Biochemist: The target is a helix-turn-helix type 11 domain-containing protein from Gammaproteobacteria.

Target sequence: MTSKPSKTQTSFLRRLLVAHLIENDCNTVLKIVKATGMPRRTAQDTIKALHEIEVIIEQYSKGKYRVIDWGAVNKVWIENNLTHVCNVLSYPCVELELNRRTLE

Starting nanobody, numbered sequentially along the chain: QVQLQESGGGLVQAGGSLRLSCAASGSTDSIVDMGWYRQAPGKLRELVAAIDTDGDTVYADSVKGRFTISRDNAKNTVYLQMNSLKAEDTAVYYCNAGAYEDGDYRDYWGQGTQVTVSS

Structural biologist: Every structure and binding outcome here comes from computation, with nothing measured experimentally.

Biochemist: What does Y100N do in the nanobody's CDR3?

Structural biologist: It scores level with the parent sequence, which stays unchanged. The tyrosine rests against target Q59 and Y65, and asparagine hydrogen-bonds to both instead. Polar contacts apparently make up for the ring.

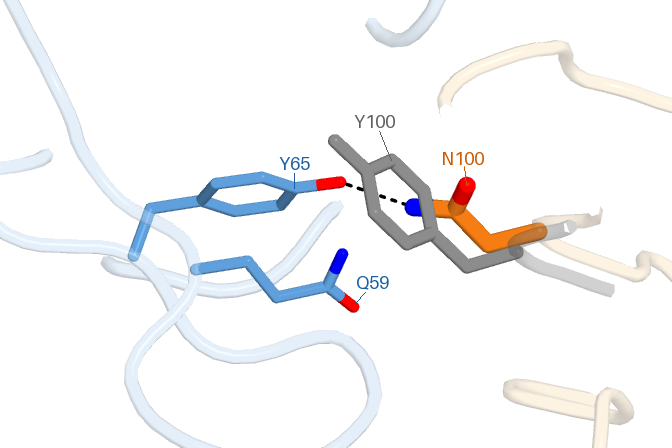
Y100N beside target Q59 and Y65, with the old side chain gray, the new one orange and target residues blue. The close-ups each come from a single predicted structure, whose polar contacts are dashed; the text follows the consensus of the predictions, so the two can differ.

Biochemist: How about D52Y+N96W, in CDR2 and CDR3?

Structural biologist: That pair scores far below the parent sequence. Binder D52 lies against target L30, and binder N96 hydrogen-bonds to target R40, but the mutant has no reliable docked arrangement. The rings may be too bulky, though neither can be blamed individually.

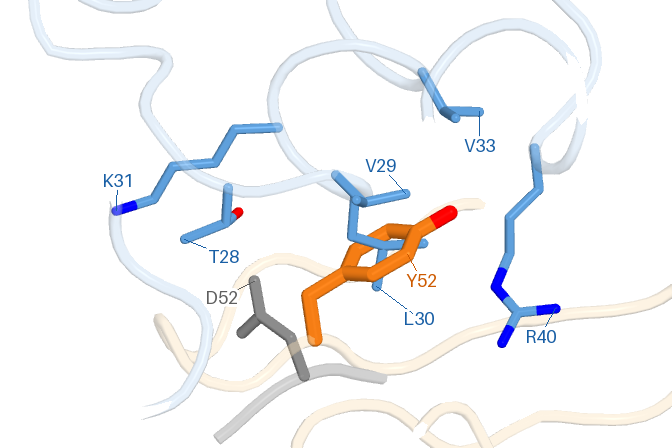
D52Y, overlaid on the earlier pose, near target T28, L30 and K31.

Biochemist: And T53G, in CDR2?

Structural biologist: Predicted binding is essentially unchanged. The threonine only grazes target K62, and glycine makes no consistent contact, so there seems little to lose here.

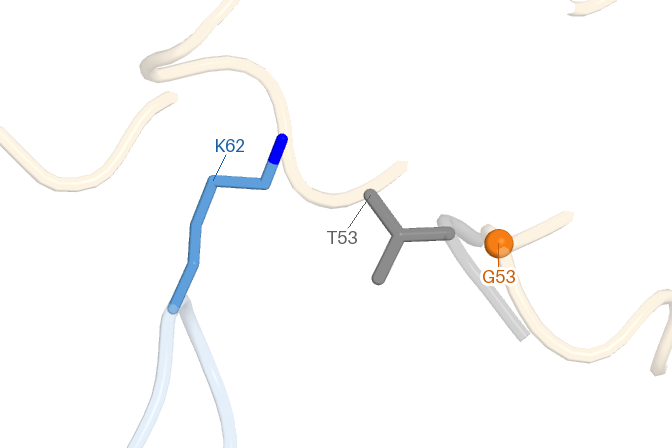
T53G beside target K62.

Biochemist: What about an acid at position 100, Y100D?

Structural biologist: It ties with the parent sequence. Like asparagine, aspartate replaces ring packing with hydrogen bonds to target Q59 and Y65. Binder Y105 gains a hydrogen bond to that same Y65, while binder D107 loses its salt bridge to target R41. The exchanges appear to balance.

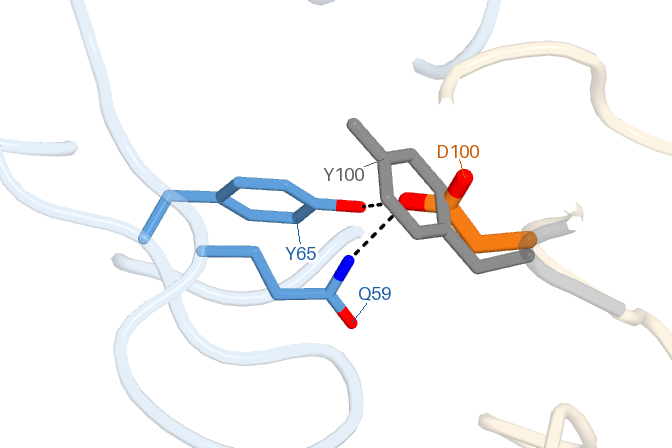
Y100D beside target Q59 and Y65.

Biochemist: What happens with V32G+G98F, in CDR1 and CDR3?

Structural biologist: This is predicted to improve binding and becomes the parent sequence. Binder G98 hardly reaches target R40, whereas phenylalanine packs against target V29, Q44 and K48. Removing the valine loosens contact with target K62 and G63. Binder D33 gains contacts with target V29 and Q44, while CDR1 loses its backbone hydrogen bonds to K62 and binder D104 its salt bridge to K48. The added nonpolar surface plausibly outweighs those losses, but the two substitutions are not separated.

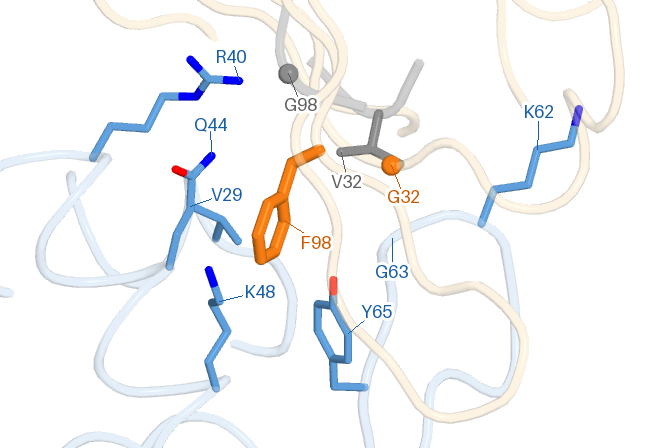
V32G+G98F with target V29, Q44, K48, K62 and G63.

Biochemist: What does G35D do in CDR1?

Structural biologist: It is predicted to impair binding severely. The glycine barely meets target R40, and aspartate packs against it and forms a salt bridge. However, binder D56 loses its bridges to target K31 and K34. Fitting a side chain here may disturb CDR2, costing more than the new charge pair returns.

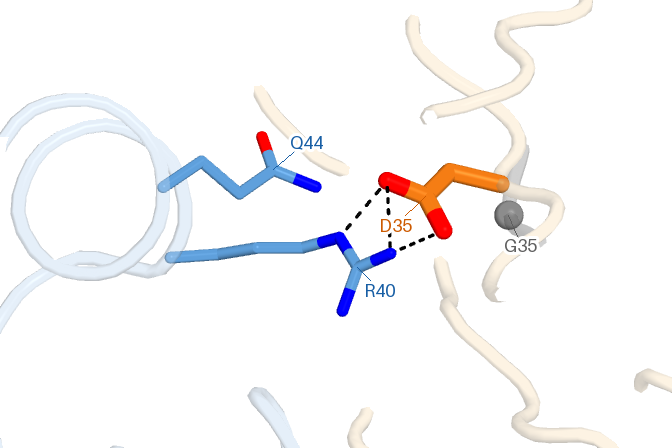
G35D beside target R40 and Q44.

Biochemist: And D54T, in CDR2?

Structural biologist: The mutant scores far below the parent sequence. Aspartate forms salt bridges with target K31 and K64, while neutral threonine only brushes K64. Binder D33 also loses its contacts with target V29 and Q44, and new contacts elsewhere do not compensate. I infer that the negative charge helps anchor CDR2.

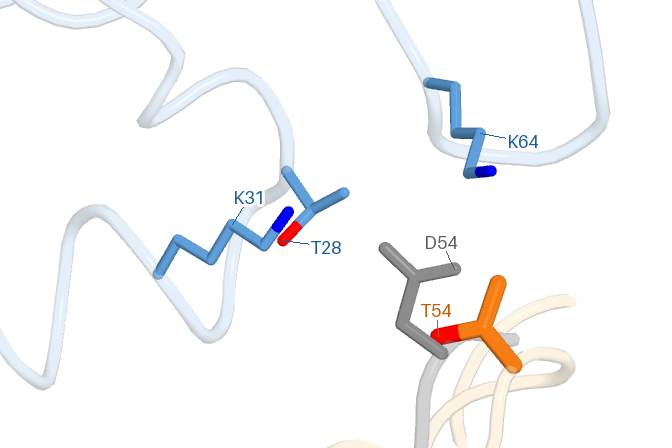
D54T with target T28, K31 and K64.

Biochemist: What about D54W at the same position?

Structural biologist: It scores below the parent sequence too, though less drastically. Tryptophan packs against target T28 and K64, but both salt bridges disappear and the nanobody shifts on the target. A large ring may recover some contact without replacing the charge.

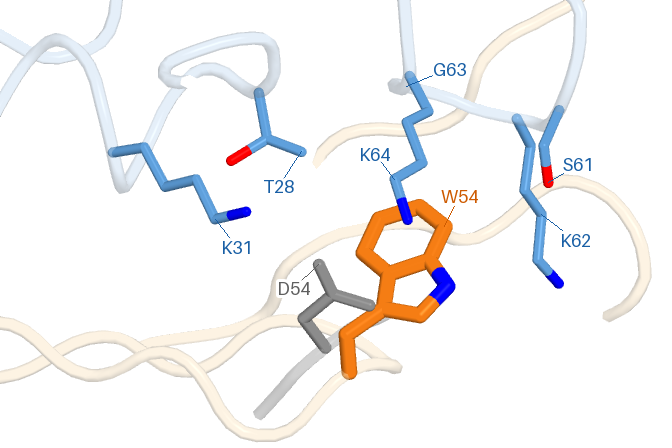
D54W with target T28, K31 and K64.

Biochemist: How does Y105F fare in CDR3?

Structural biologist: It scores above the parent sequence and takes its place. The tyrosine contacts target I47, K48 and Y65. Phenylalanine keeps those and adds target I57, although binder D56 loses a salt bridge to target K34. This largely hydrophobic patch probably suits a ring with no hydroxyl to bury.

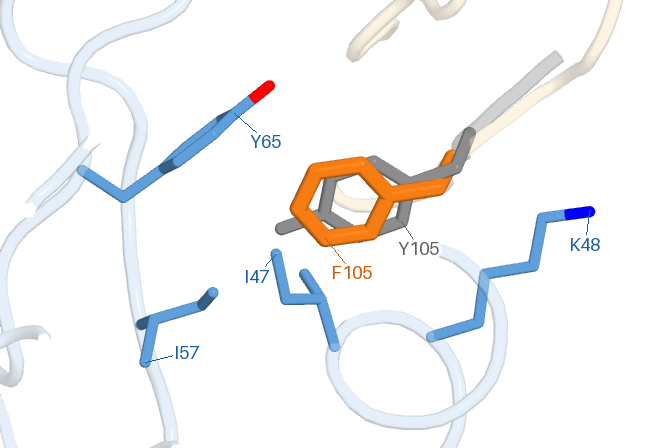
Y105F with target I47, K48, I57 and Y65.

Biochemist: What comes of S30K+Y100K, in CDR1 and CDR3?

Structural biologist: Together they are predicted to impair binding. Binder S30 scarcely touches target Q59, while binder Y100 now hydrogen-bonds to the backbone of target I57 and lies against E58 and Q59. Both lysines make backbone hydrogen bonds to Q59, but the I57 and E58 contacts go, as does binder D52's packing against target T28. Added positive charge may suit this basic surface poorly, though either lysine could be responsible.

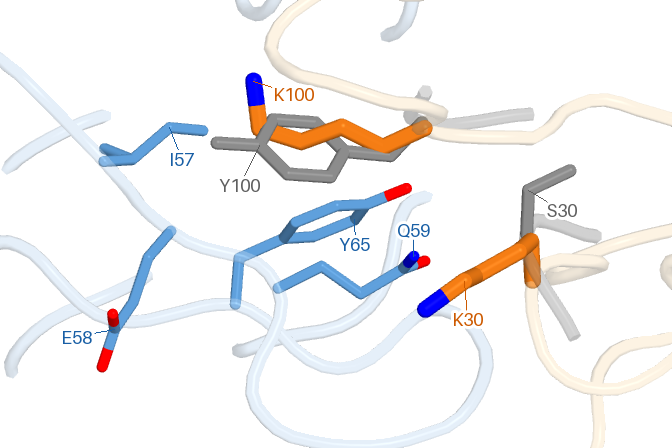
S30K+Y100K with target I57, E58 and Q59.

Biochemist: And D52S+F98Y?

Structural biologist: That mutant falls far below the parent sequence. Serine keeps binder D52's contact with target L30 but loses its hydrogen bond and packing with T28. Tyrosine retains only Q44 of the ring's target partners V29, Q44 and K48. Binder D33 also loses its salt bridge to target R40. Both loops give up contacts, so the cost cannot be assigned to one substitution.

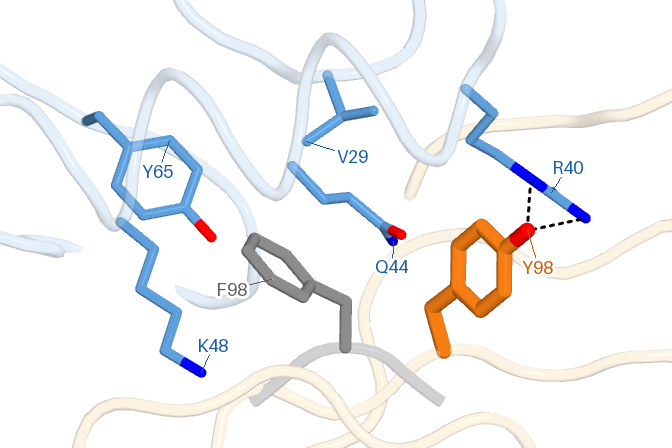
F98Y with target V29, R40, Q44 and K48.

Biochemist: What about F98L+F105Y, both in CDR3?

Structural biologist: A large impairment of binding is predicted. Leucine contacts target R40 and Q44, giving up V29 and K48. The restored tyrosine touches only target Q44, leaving the patch of I47, K48, I57 and Y65. Tyrosine at 105 carried a smaller penalty on its own, so the leucine probably adds to the damage.

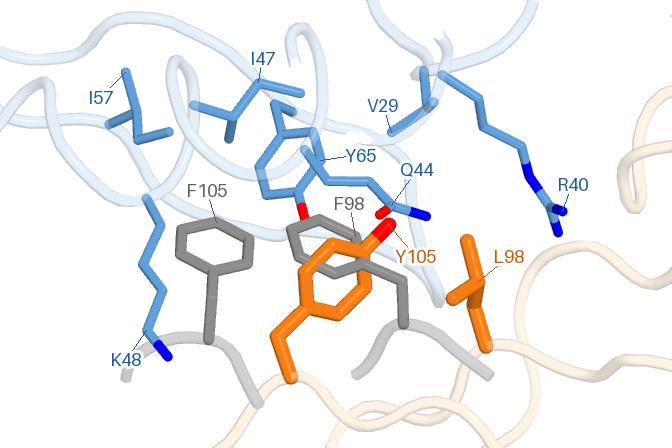
F98L+F105Y with target V29, Q44, I47, K48, I57 and Y65.

Biochemist: What does N96A do in CDR3?

Structural biologist: It is predicted to improve binding, and the parent sequence now includes it. Asparagine hydrogen-bonds to target R40, whereas alanine has no lasting target contact. Binder Y37 loses its hydrogen bond to R40 as well. Meanwhile binder D33 leaves target V29 and Q44 to pack against L30 and R40 and hydrogen-bond to the L30 backbone. The benefit looks indirect, with the smaller side chain perhaps letting D33 settle better.

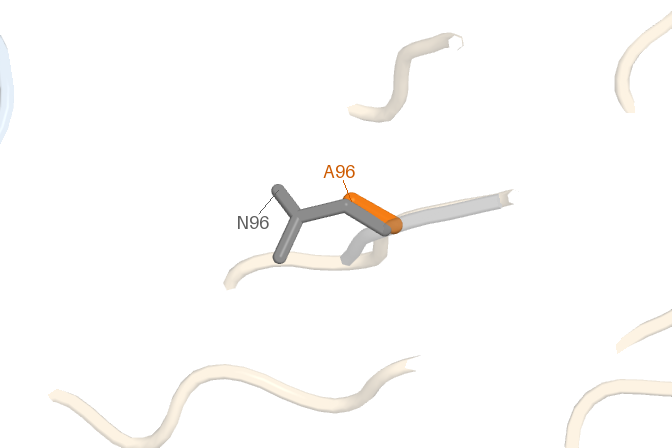
N96A, with the old binder overlaid on the new pose and no target residue close enough to draw.

Biochemist: How about I51P+T57D, in CDR2?

Structural biologist: It scores far below the parent sequence. Binder I51 only skims target L30, and binder T57 makes a backbone hydrogen bond to target K34. The mutant cannot be placed on the target with confidence. Proline might distort the backbone supporting CDR2, but the aspartate could also contribute.

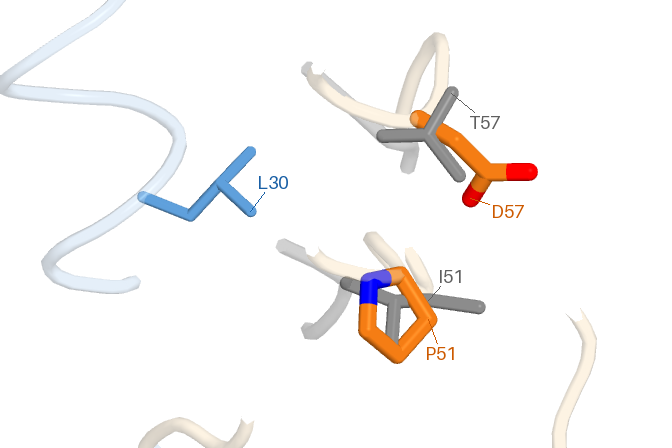
I51P+T57D, overlaid on the earlier pose, near target L30.

Biochemist: And F105L?

Structural biologist: Leucine here is predicted to impair binding. In the current parent sequence, the phenylalanine spans target V29, Q44, I47 and Y65, while leucine reaches only Q44 and I47. Hydrophobicity alone seems insufficient without the ring's breadth.

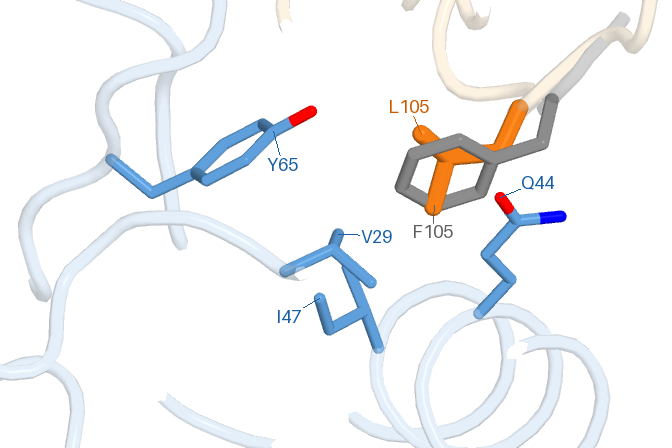
F105L with target V29, Q44, I47 and Y65.

Biochemist: What happens with F98D?

Structural biologist: It scores well below the parent sequence, a large drop. The ring now lies against target R40. Aspartate makes a salt bridge to that arginine and a hydrogen bond to target Q44, but binder D33 loses its R40 packing and its bond to the L30 backbone, and binder D52 loses a salt bridge to target K31. The ring may hold the surrounding interface in a way a charge pair cannot.

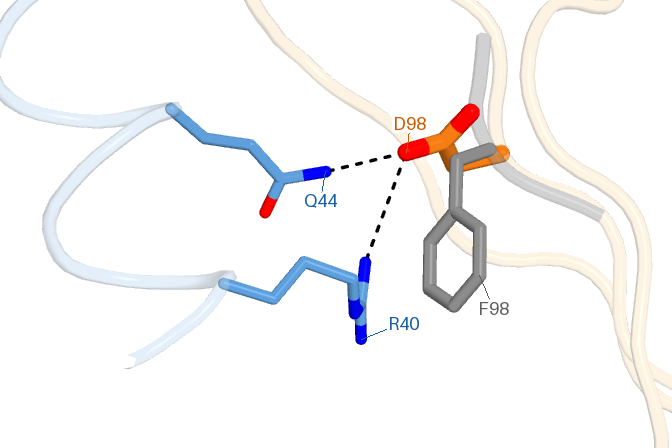
F98D beside target R40 and Q44.

Biochemist: What about G103R, in CDR3?

Structural biologist: No appreciable change in binding is predicted. Glycine and arginine both make only glancing contact with target K48, so the charge probably stays outside the interface.

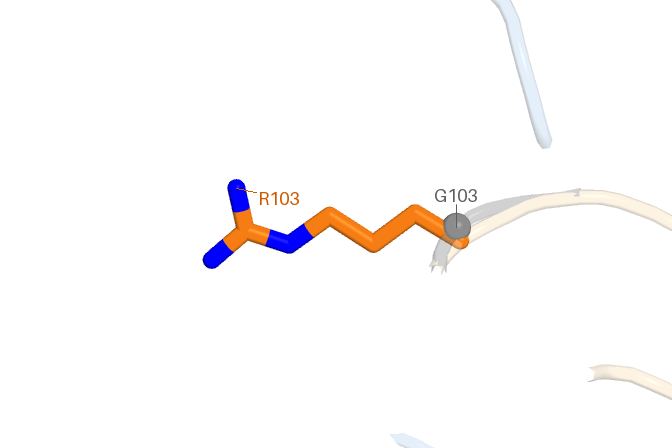
G103R, with no target residue close enough to draw.

Biochemist: And D29V, in the nanobody's CDR1?

Structural biologist: It scores about even with the parent sequence, which is retained. Either side chain only grazes target K62, suggesting that this position is now peripheral.

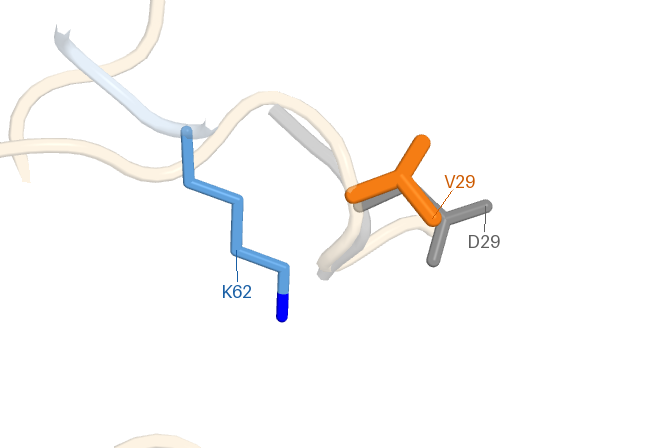
Binder substitution D29V beside target K62.

Biochemist: Which design comes out best overall?

Structural biologist: The one carrying V32G+N96A+G98F+Y105F. It scores far above the starting nanobody, and its interface is predicted with confidence.

Final sequence: QVQLQESGGGLVQAGGSLRLSCAASGSTDSIGDMGWYRQAPGKLRELVAAIDTDGDTVYADSVKGRFTISRDNAKNTVYLQMNSLKAEDTAVYYCAAFAYEDGDFRDYWGQGTQVTVSS

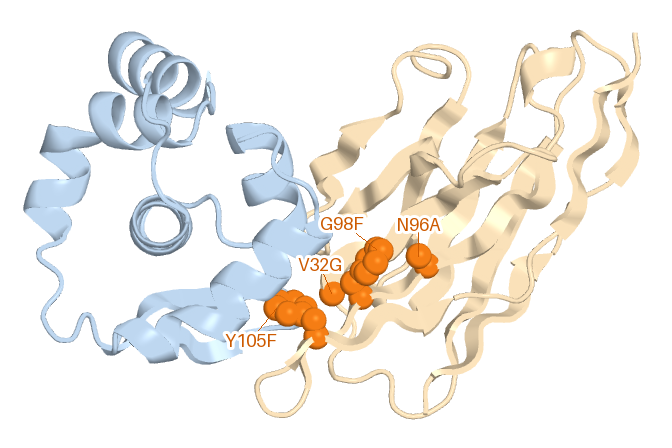
The final complex, with the target pale blue, the binder pale orange and side chains that differ from the start as orange spheres.

Biochemist: So what does this target want from a binder?

Structural biologist: The predictions favor acidic side chains facing its basic residues, alongside nonpolar rings. Binder D54 bridges target K31 and K64, and both neutral replacements score lower. Binder D52 engages target T28, L30 and K31, D33 pairs with target R40, and D104 with target K48, though none of these three is substituted alone.

In CDR3, the predictions favor phenylalanine at 98, against target R40, and at 105, across target V29, Q44, I47 and Y65. Alanine is preferred over asparagine at 96. Binder positions 29, 53 and 103 tolerate the substitutions tried, and 100 accepts asparagine or aspartate in the starting design.

The predictions argue against removing the charge at 54, or putting leucine or tyrosine at 105. They also disfavor aspartate at 35 or 98, although each forms a salt bridge with target R40. A new contact seems useful only when the rest of the interface can accommodate it.